The target is a bacterial carrier domain-containing protein.

Target sequence: MVRMEQIKEQLVFFLQNEIFDSSIRIDPDTDLFETGFDSFSLVKLLVFIEKKYNLRIPEEKLTEDTLRDVNRISELIYAFQKD

Starting antibody Fv, with heavy chain (HC) and light chain (LC) each numbered sequentially: VH: QVQLQESGPGLVKPSETLSLTCTVSGGSSSSRYIYNGWIRQPPGKGLEWIGSILGSVPIRYNPSLKSRVTISVDTSKNQFSLKMNSMTAADTAVYYCARNELTAEELLRANRDGYFAYWGQGTLVTVSS VL: QSALTQPPSVSGAPGQRVAISCTGSSANIGAGNYVHWYQQLPRTAPKLLIYGNSNRPSGVPDRFSGSQSGTSASLVITGLQPEDEADYFCQSYDNSLSASVFGTGTKVTVL

Predicted starting complex, target first:
Amino acid sequence: MVRMEQIKEQLVFFLQNEIFDSSIRIDPDTDLFETGFDSFSLVKLLVFIEKKYNLRIPEEKLTEDTLRDVNRISELIYAFQKD
Amino acid sequence: QVQLQESGPGLVKPSETLSLTCTVSGGSSSSRYIYNGWIRQPPGKGLEWIGSILGSVPIRYNPSLKSRVTISVDTSKNQFSLKMNSMTAADTAVYYCARNELTAEELLRANRDGYFAYWGQGTLVTVSS
Amino acid sequence: QSALTQPPSVSGAPGQRVAISCTGSSANIGAGNYVHWYQQLPRTAPKLLIYGNSNRPSGVPDRFSGSQSGTSASLVITGLQPEDEADYFCQSYDNSLSASVFGTGTKVTVL
């Protein structure tokens, strides 16, 4: 079971190193879609989540609102994990 | 066994907004992501991709159309929709909805956009004054 | 100016082999982006025929095959049948246009 703060750290690290240019700072509150997160970025994120947490995000949760920032994404991941 | 059916007006006046709905029936695997899209074909011409959506997140719109296109989903009705503003005679075409059901890895290997395994019959939209 | 160019038409007798080219560029096929093919029978919707350059979906006869080399792709139909008379379109992503693009289309006529 991965703790919430650890999930946030892992997501920030992934986004910062695999998705965004090093000149763009990603914090847990950063609105990803206003910062340049695109469809290719979304697909990479889904693959990362599936492999890292053995988790597939349900279709009804694939929305811009639920995926807006690291806080919301980490809450989603944490909620789908067991103890 | 997935089936798609377009619905909406066949005639639209210039400058008005086109609104089309695609109704999806048949089984899909809950283990796959749903990739939906809209494609159009002017009479006697080739196919033009309009845009695609993954779940309720628009993956891409054709940049030549993106300023006037919105794709949306209503999961409670198994429907996804196309709105296209400021219609002109050049927008007269058969409009198709299309779908695929892909794993995350298949989505990644589709490179930037997916391919479409299931298509609706198409609906002719004529823009005429 | 289409990013993916196909011959307007090809023809063959029943049982013959026909090939349809899809000529792209370094911005699409040459960038390693996959090519997909669709068959469109008269007055019907397109049907997926080949995906990922060379894979056939279930139900597509093995007389249809796809390949890719360099900046181009090819769809080959062997043992041509009367029911193969249709339009055929390739599809790929174009990095320069930031768009999924369909080829110009090829009408196959069975003589």

All structures and rankings here are computed predictions of binding, not measurements.

HC A104D ranks far lower than the starting sequence. The alanine in CDR-H3 rests against target V47, and with aspartate the model cannot place the antibody with confidence. A carboxylate is probably hard to accommodate against this nonpolar helix surface.

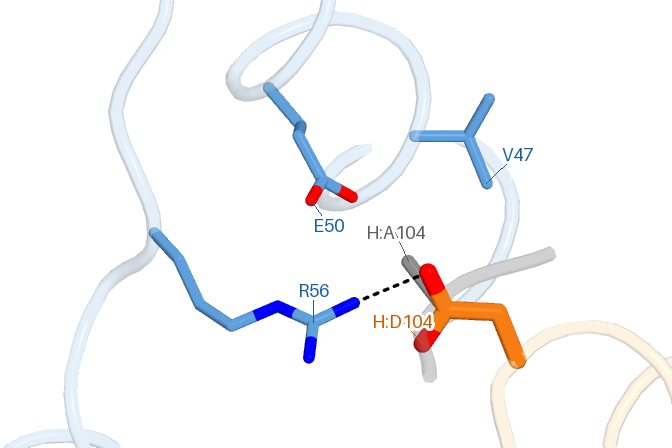
HC A104D beside target V47, E50 and R56, with the old side chain gray, the new one orange and target residues blue. Here and below, any dashes link polar atoms that lie close in one sampled model; some don't hold up in repeat predictions, and the text doesn't count them.

HC I59Y ranks higher and becomes the parent sequence. This CDR-H2 position keeps its packing and backbone hydrogen bond with target S39, while the ring also reaches target V43. HC A104 gains contact with target L46, though HC S31 loses its backbone bond to target R56. Fuller coverage of the hydrophobic helix face likely explains the gain.

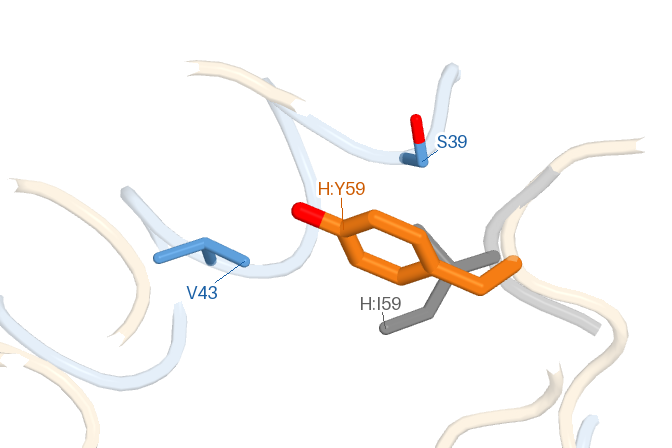
HC I59Y with target S39 and V43.

The HC Y33F variant ranks far below the parent sequence. In CDR-H1, the tyrosine lies against target L46, R56 and L62 and hydrogen bonds to target E50 and the I57 backbone. Phenylalanine keeps only the L46 and R56 contacts, suggesting that the hydroxyl helps seat the ring.

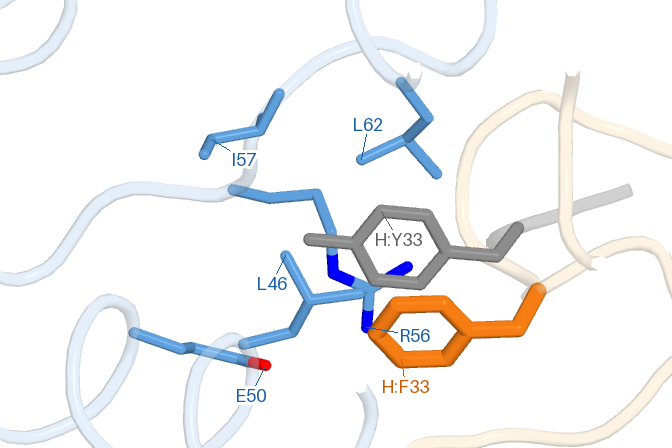
HC Y33F among target L46, E50, R56, I57 and L62.

With HC N36K, the design ranks higher, and the change is carried forward. The CDR-H1 asparagine has no persistent target contact, whereas lysine forms a salt bridge with target E59. Its length and positive charge appear well matched to this acidic residue. The backbone bond to target R56 also passes from HC S30 to HC S31.

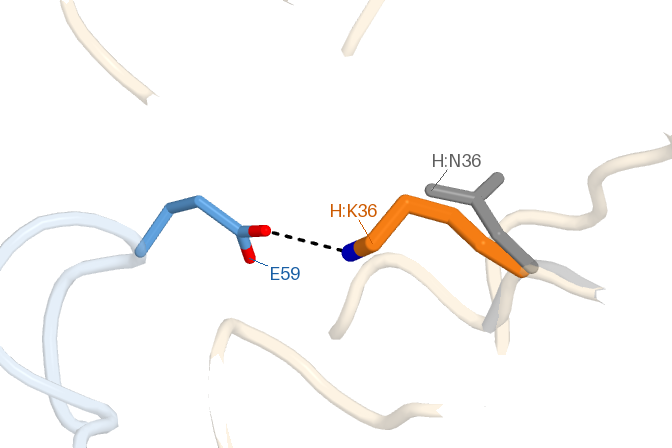
HC N36K with target E59.

HC E105F ranks much lower. The CDR-H3 glutamate pairs with target K51, while phenylalanine only grazes target V47. Contacts between HC Y33 and target I57, and between HC V57 and target E64, also disappear. The ring seems to give up a useful salt bridge without finding a surface to bury against.

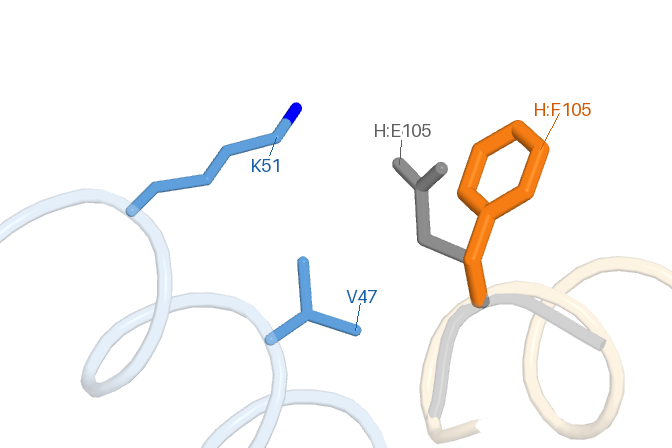
HC E105F near target V47 and K51.

HC V57P also ranks far lower. The CDR-H2 valine nestles among target F33, L42, L62, T63 and E64, and proline retains only F33 and E64. Proline restricts the backbone and has no amide hydrogen, so it may distort the loop. HC Y33 loses some of its contacts too.

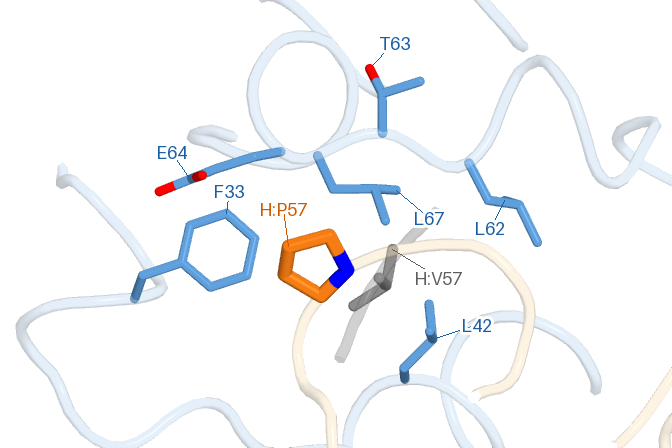
HC V57P among target F33, L42, L62, T63, E64 and L67.

Together, HC G55R and HC R112W rank far lower. The CDR-H2 glycine only brushes target E59 and L62. Arginine forms salt bridges with target E50 and E59 and bonds to the I57 backbone, but presses against the like-charged target R56. In CDR-H3, tryptophan keeps little of HC R112's contact with target F40. The antibody shifts, and HC Y33 leaves target L46 and R56. That displacement may outweigh the new salt bridges, though neither change can be blamed alone.

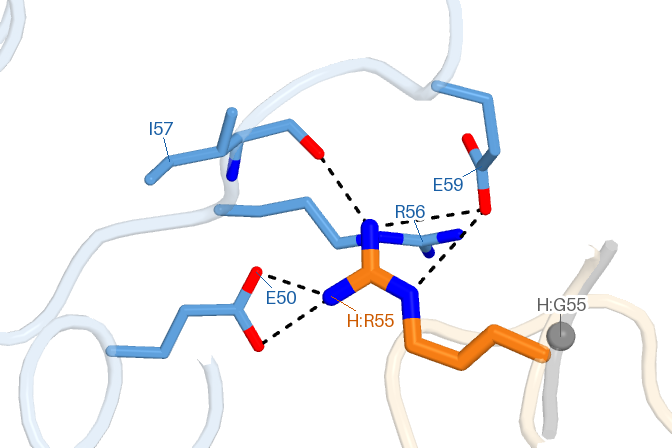
HC G55R with target E50, R56, I57 and E59, the old binder superimposed on the new pose.

For HC Y33D, the rank is far lower. Aspartate gives up the tyrosine's packing and hydrogen bonds and merely skims target E59. It is probably too short to fill the site, and its charge is ill suited to the target's nearby leucines and glutamates.

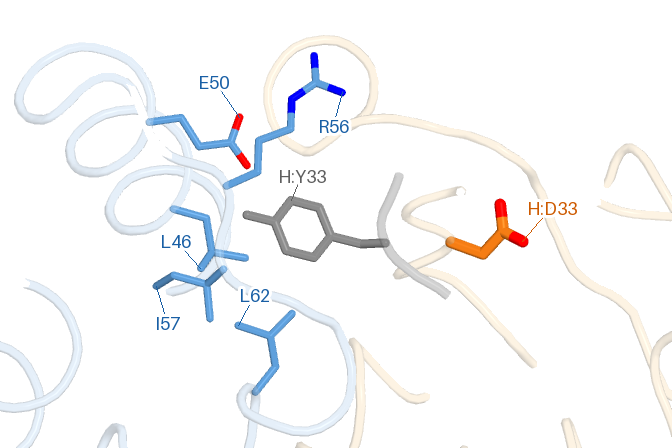
HC Y33D with target L46, E50, R56, I57 and L62.

HC W in place of tyrosine, the Y33W change, likewise ranks far lower. Tryptophan contacts target L46, E50 and L62 and still bonds to the I57 backbone, but loses the packing on R56 and I57 and the hydrogen bond to E50. Taken with phenylalanine and aspartate, this suggests the site needs both tyrosine's shape and its polar tip.

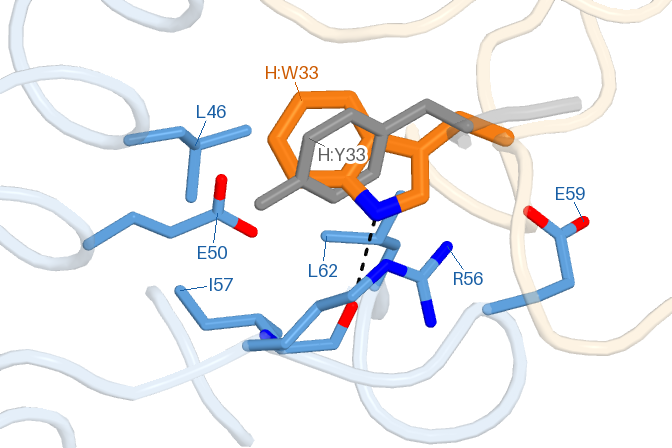
HC Y33W among target L46, E50, R56, I57, E59 and L62.

The variant combining HC S31M and HC R112M ranks about level with the parent sequence, which is retained. Position 31 in CDR-H1 loses its backbone bond to target R56, but HC S30 and R32 bond there instead, perhaps compensating. HC M112 has no lasting contact with target F40. HC Y59 loses its bond to target S39, while HC R60 moves against that residue.

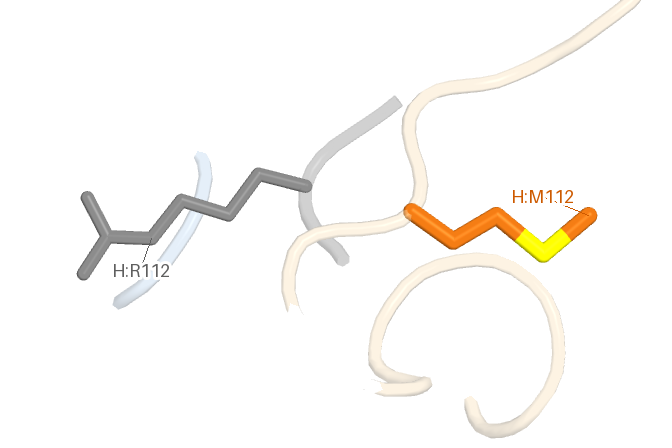
HC R112M, with the old binder superimposed on the new pose and no target residue near enough to draw.

HC I34G leaves the rank essentially unchanged and is not adopted. The CDR-H1 isoleucine leans on target E59, whereas glycine bonds to it through the backbone, apparently an even trade. HC Y33 also loses its hydrogen bond to target E50, so that bond alone is unlikely to explain the need for tyrosine.

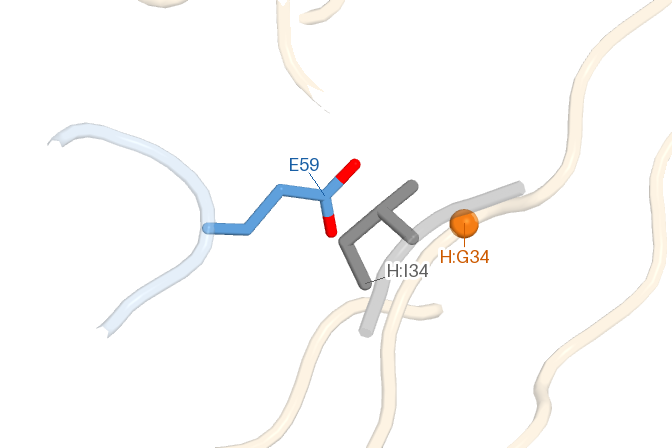
HC I34G with target E59.

HC L54K ranks far lower. The CDR-H2 leucine sits against target L42 and L62, and the lysine variant yields no reliable binding arrangement. Burying a charge between these leucines is the likely problem.

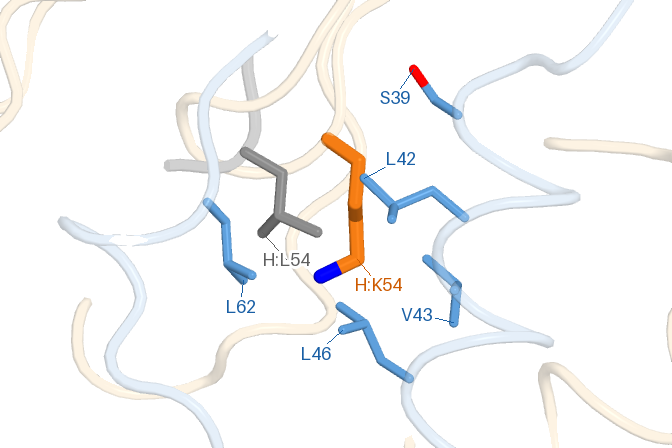
HC L54K with target S39, L42, V43, L46 and L62.

With HC V57L, the design ranks lower. Leucine touches the same target residues as valine, so its own contacts do not explain the drop. Next door, HC S56 loses target T63 and HC P58 loses target E64, hinting that the side chain's different branching unsettles the loop.

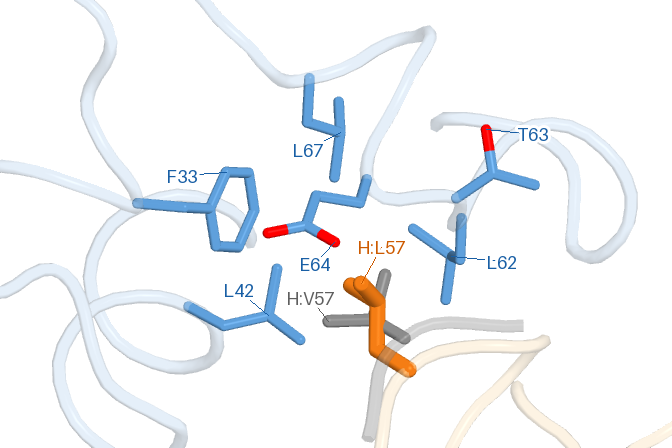
HC V57L among target F33, L42, L62, T63, E64 and L67.

HC P58L ranks lower as well. The CDR-H2 proline contacts target E64, while leucine lies against target S39 and L42. HC Y59 loses its hold on target S39, and HC S56 loses target T63. Proline may keep these neighbors in position.

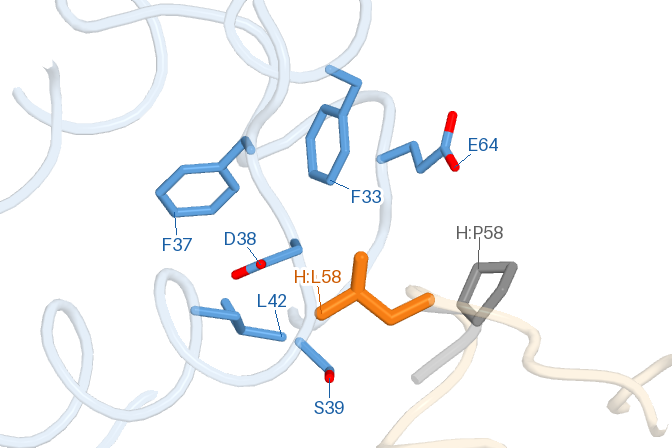
HC P58L with target F33, F37, D38, S39, L42 and E64.

HC S56H with HC V57I ranks higher, and both changes enter the parent sequence. Histidine preserves serine's backbone-to-backbone bond with target L62 and its contact with T63. Isoleucine meets the same target residues as valine, while HC P58 loses target E64. The contacts do not account for the gain. Isoleucine may fill the site better while keeping valine's β-branch, but neither change is tested alone.

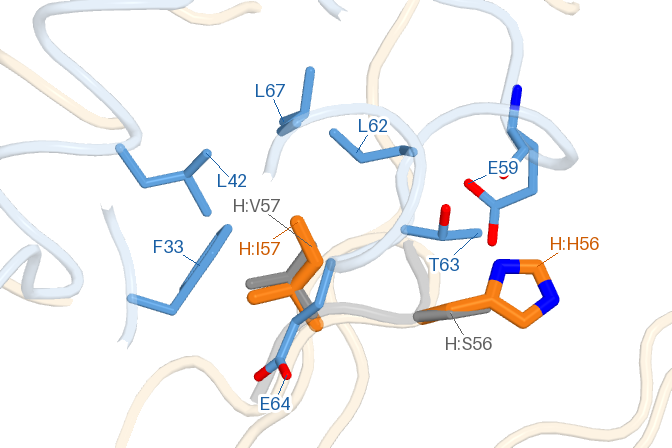
HC V57I and S56H with target F33, L42, E59, L62, T63, E64 and L67.

HC R112K ranks about the same, so arginine stays. Lysine does not sustain the contact with target F40, which suggests that this contact contributes little.

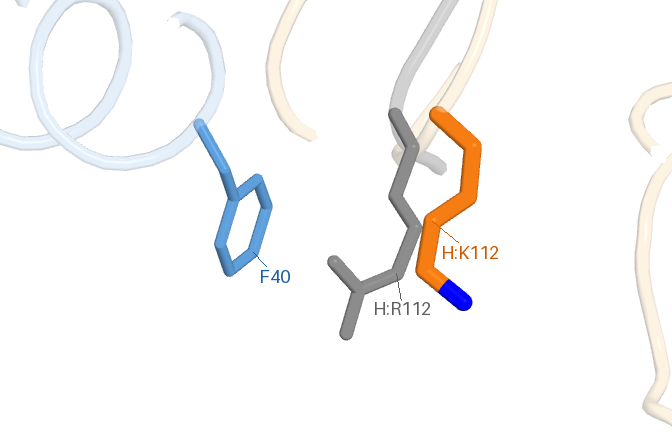
HC R112K near target F40.

The best design carries HC N36K, S56H, V57I and I59Y, with the LC unchanged. It ranks far higher than the starting sequence, and its interface is predicted with confidence.

Final sequence: VH: QVQLQESGPGLVKPSETLSLTCTVSGGSSSSRYIYKGWIRQPPGKGLEWIGSILGHIPYRYNPSLKSRVTISVDTSKNQFSLKMNSMTAADTAVYYCARNELTAEELLRANRDGYFAYWGQGTLVTVSS VL: QSALTQPPSVSGAPGQRVAISCTGSSANIGAGNYVHWYQQLPRTAPKLLIYGNSNRPSGVPDRFSGSQSGTSASLVITGLQPEDEADYFCQSYDNSLSASVFGTGTKVTVL

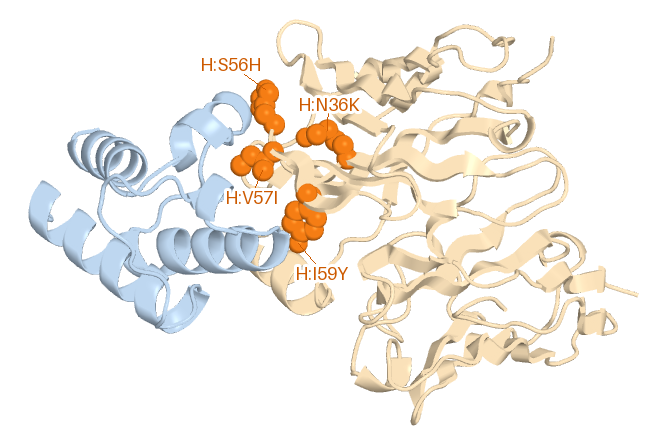
The final complex, with the target pale blue, the binder pale orange and side chains that differ from the start as orange spheres.

For this target, the predictions favor a close-fitting hydrophobic HC surface with complementary charges beside it. HC 33 wants tyrosine, lying against target L46, R56, I57 and L62 and bonding to the I57 backbone. HC 57 suits a β-branched residue, valine or isoleucine, against target F33, L42 and L62, while the HC 56 backbone pairs with target L62 and HC P58 appears to support the loop. Tyrosine at HC 59 spans target S39 and V43. HC A104, L107 and L108 together cover target F40, V43, L46 and V47, although the two leucines are untested. The favored charges are lysine at HC 36 for target E59 and glutamate at HC 105 for target K51.

HC 34 and 112 look more tolerant, as does HC 31 in the paired variant tried. The predictions argue against charged residues at the nonpolar positions HC 54 and 104, replacing HC Y33 even with another aromatic, proline or leucine at HC 57, and leucine at HC 58. They also disfavor trading the salt bridge to target K51 for hydrophobic bulk.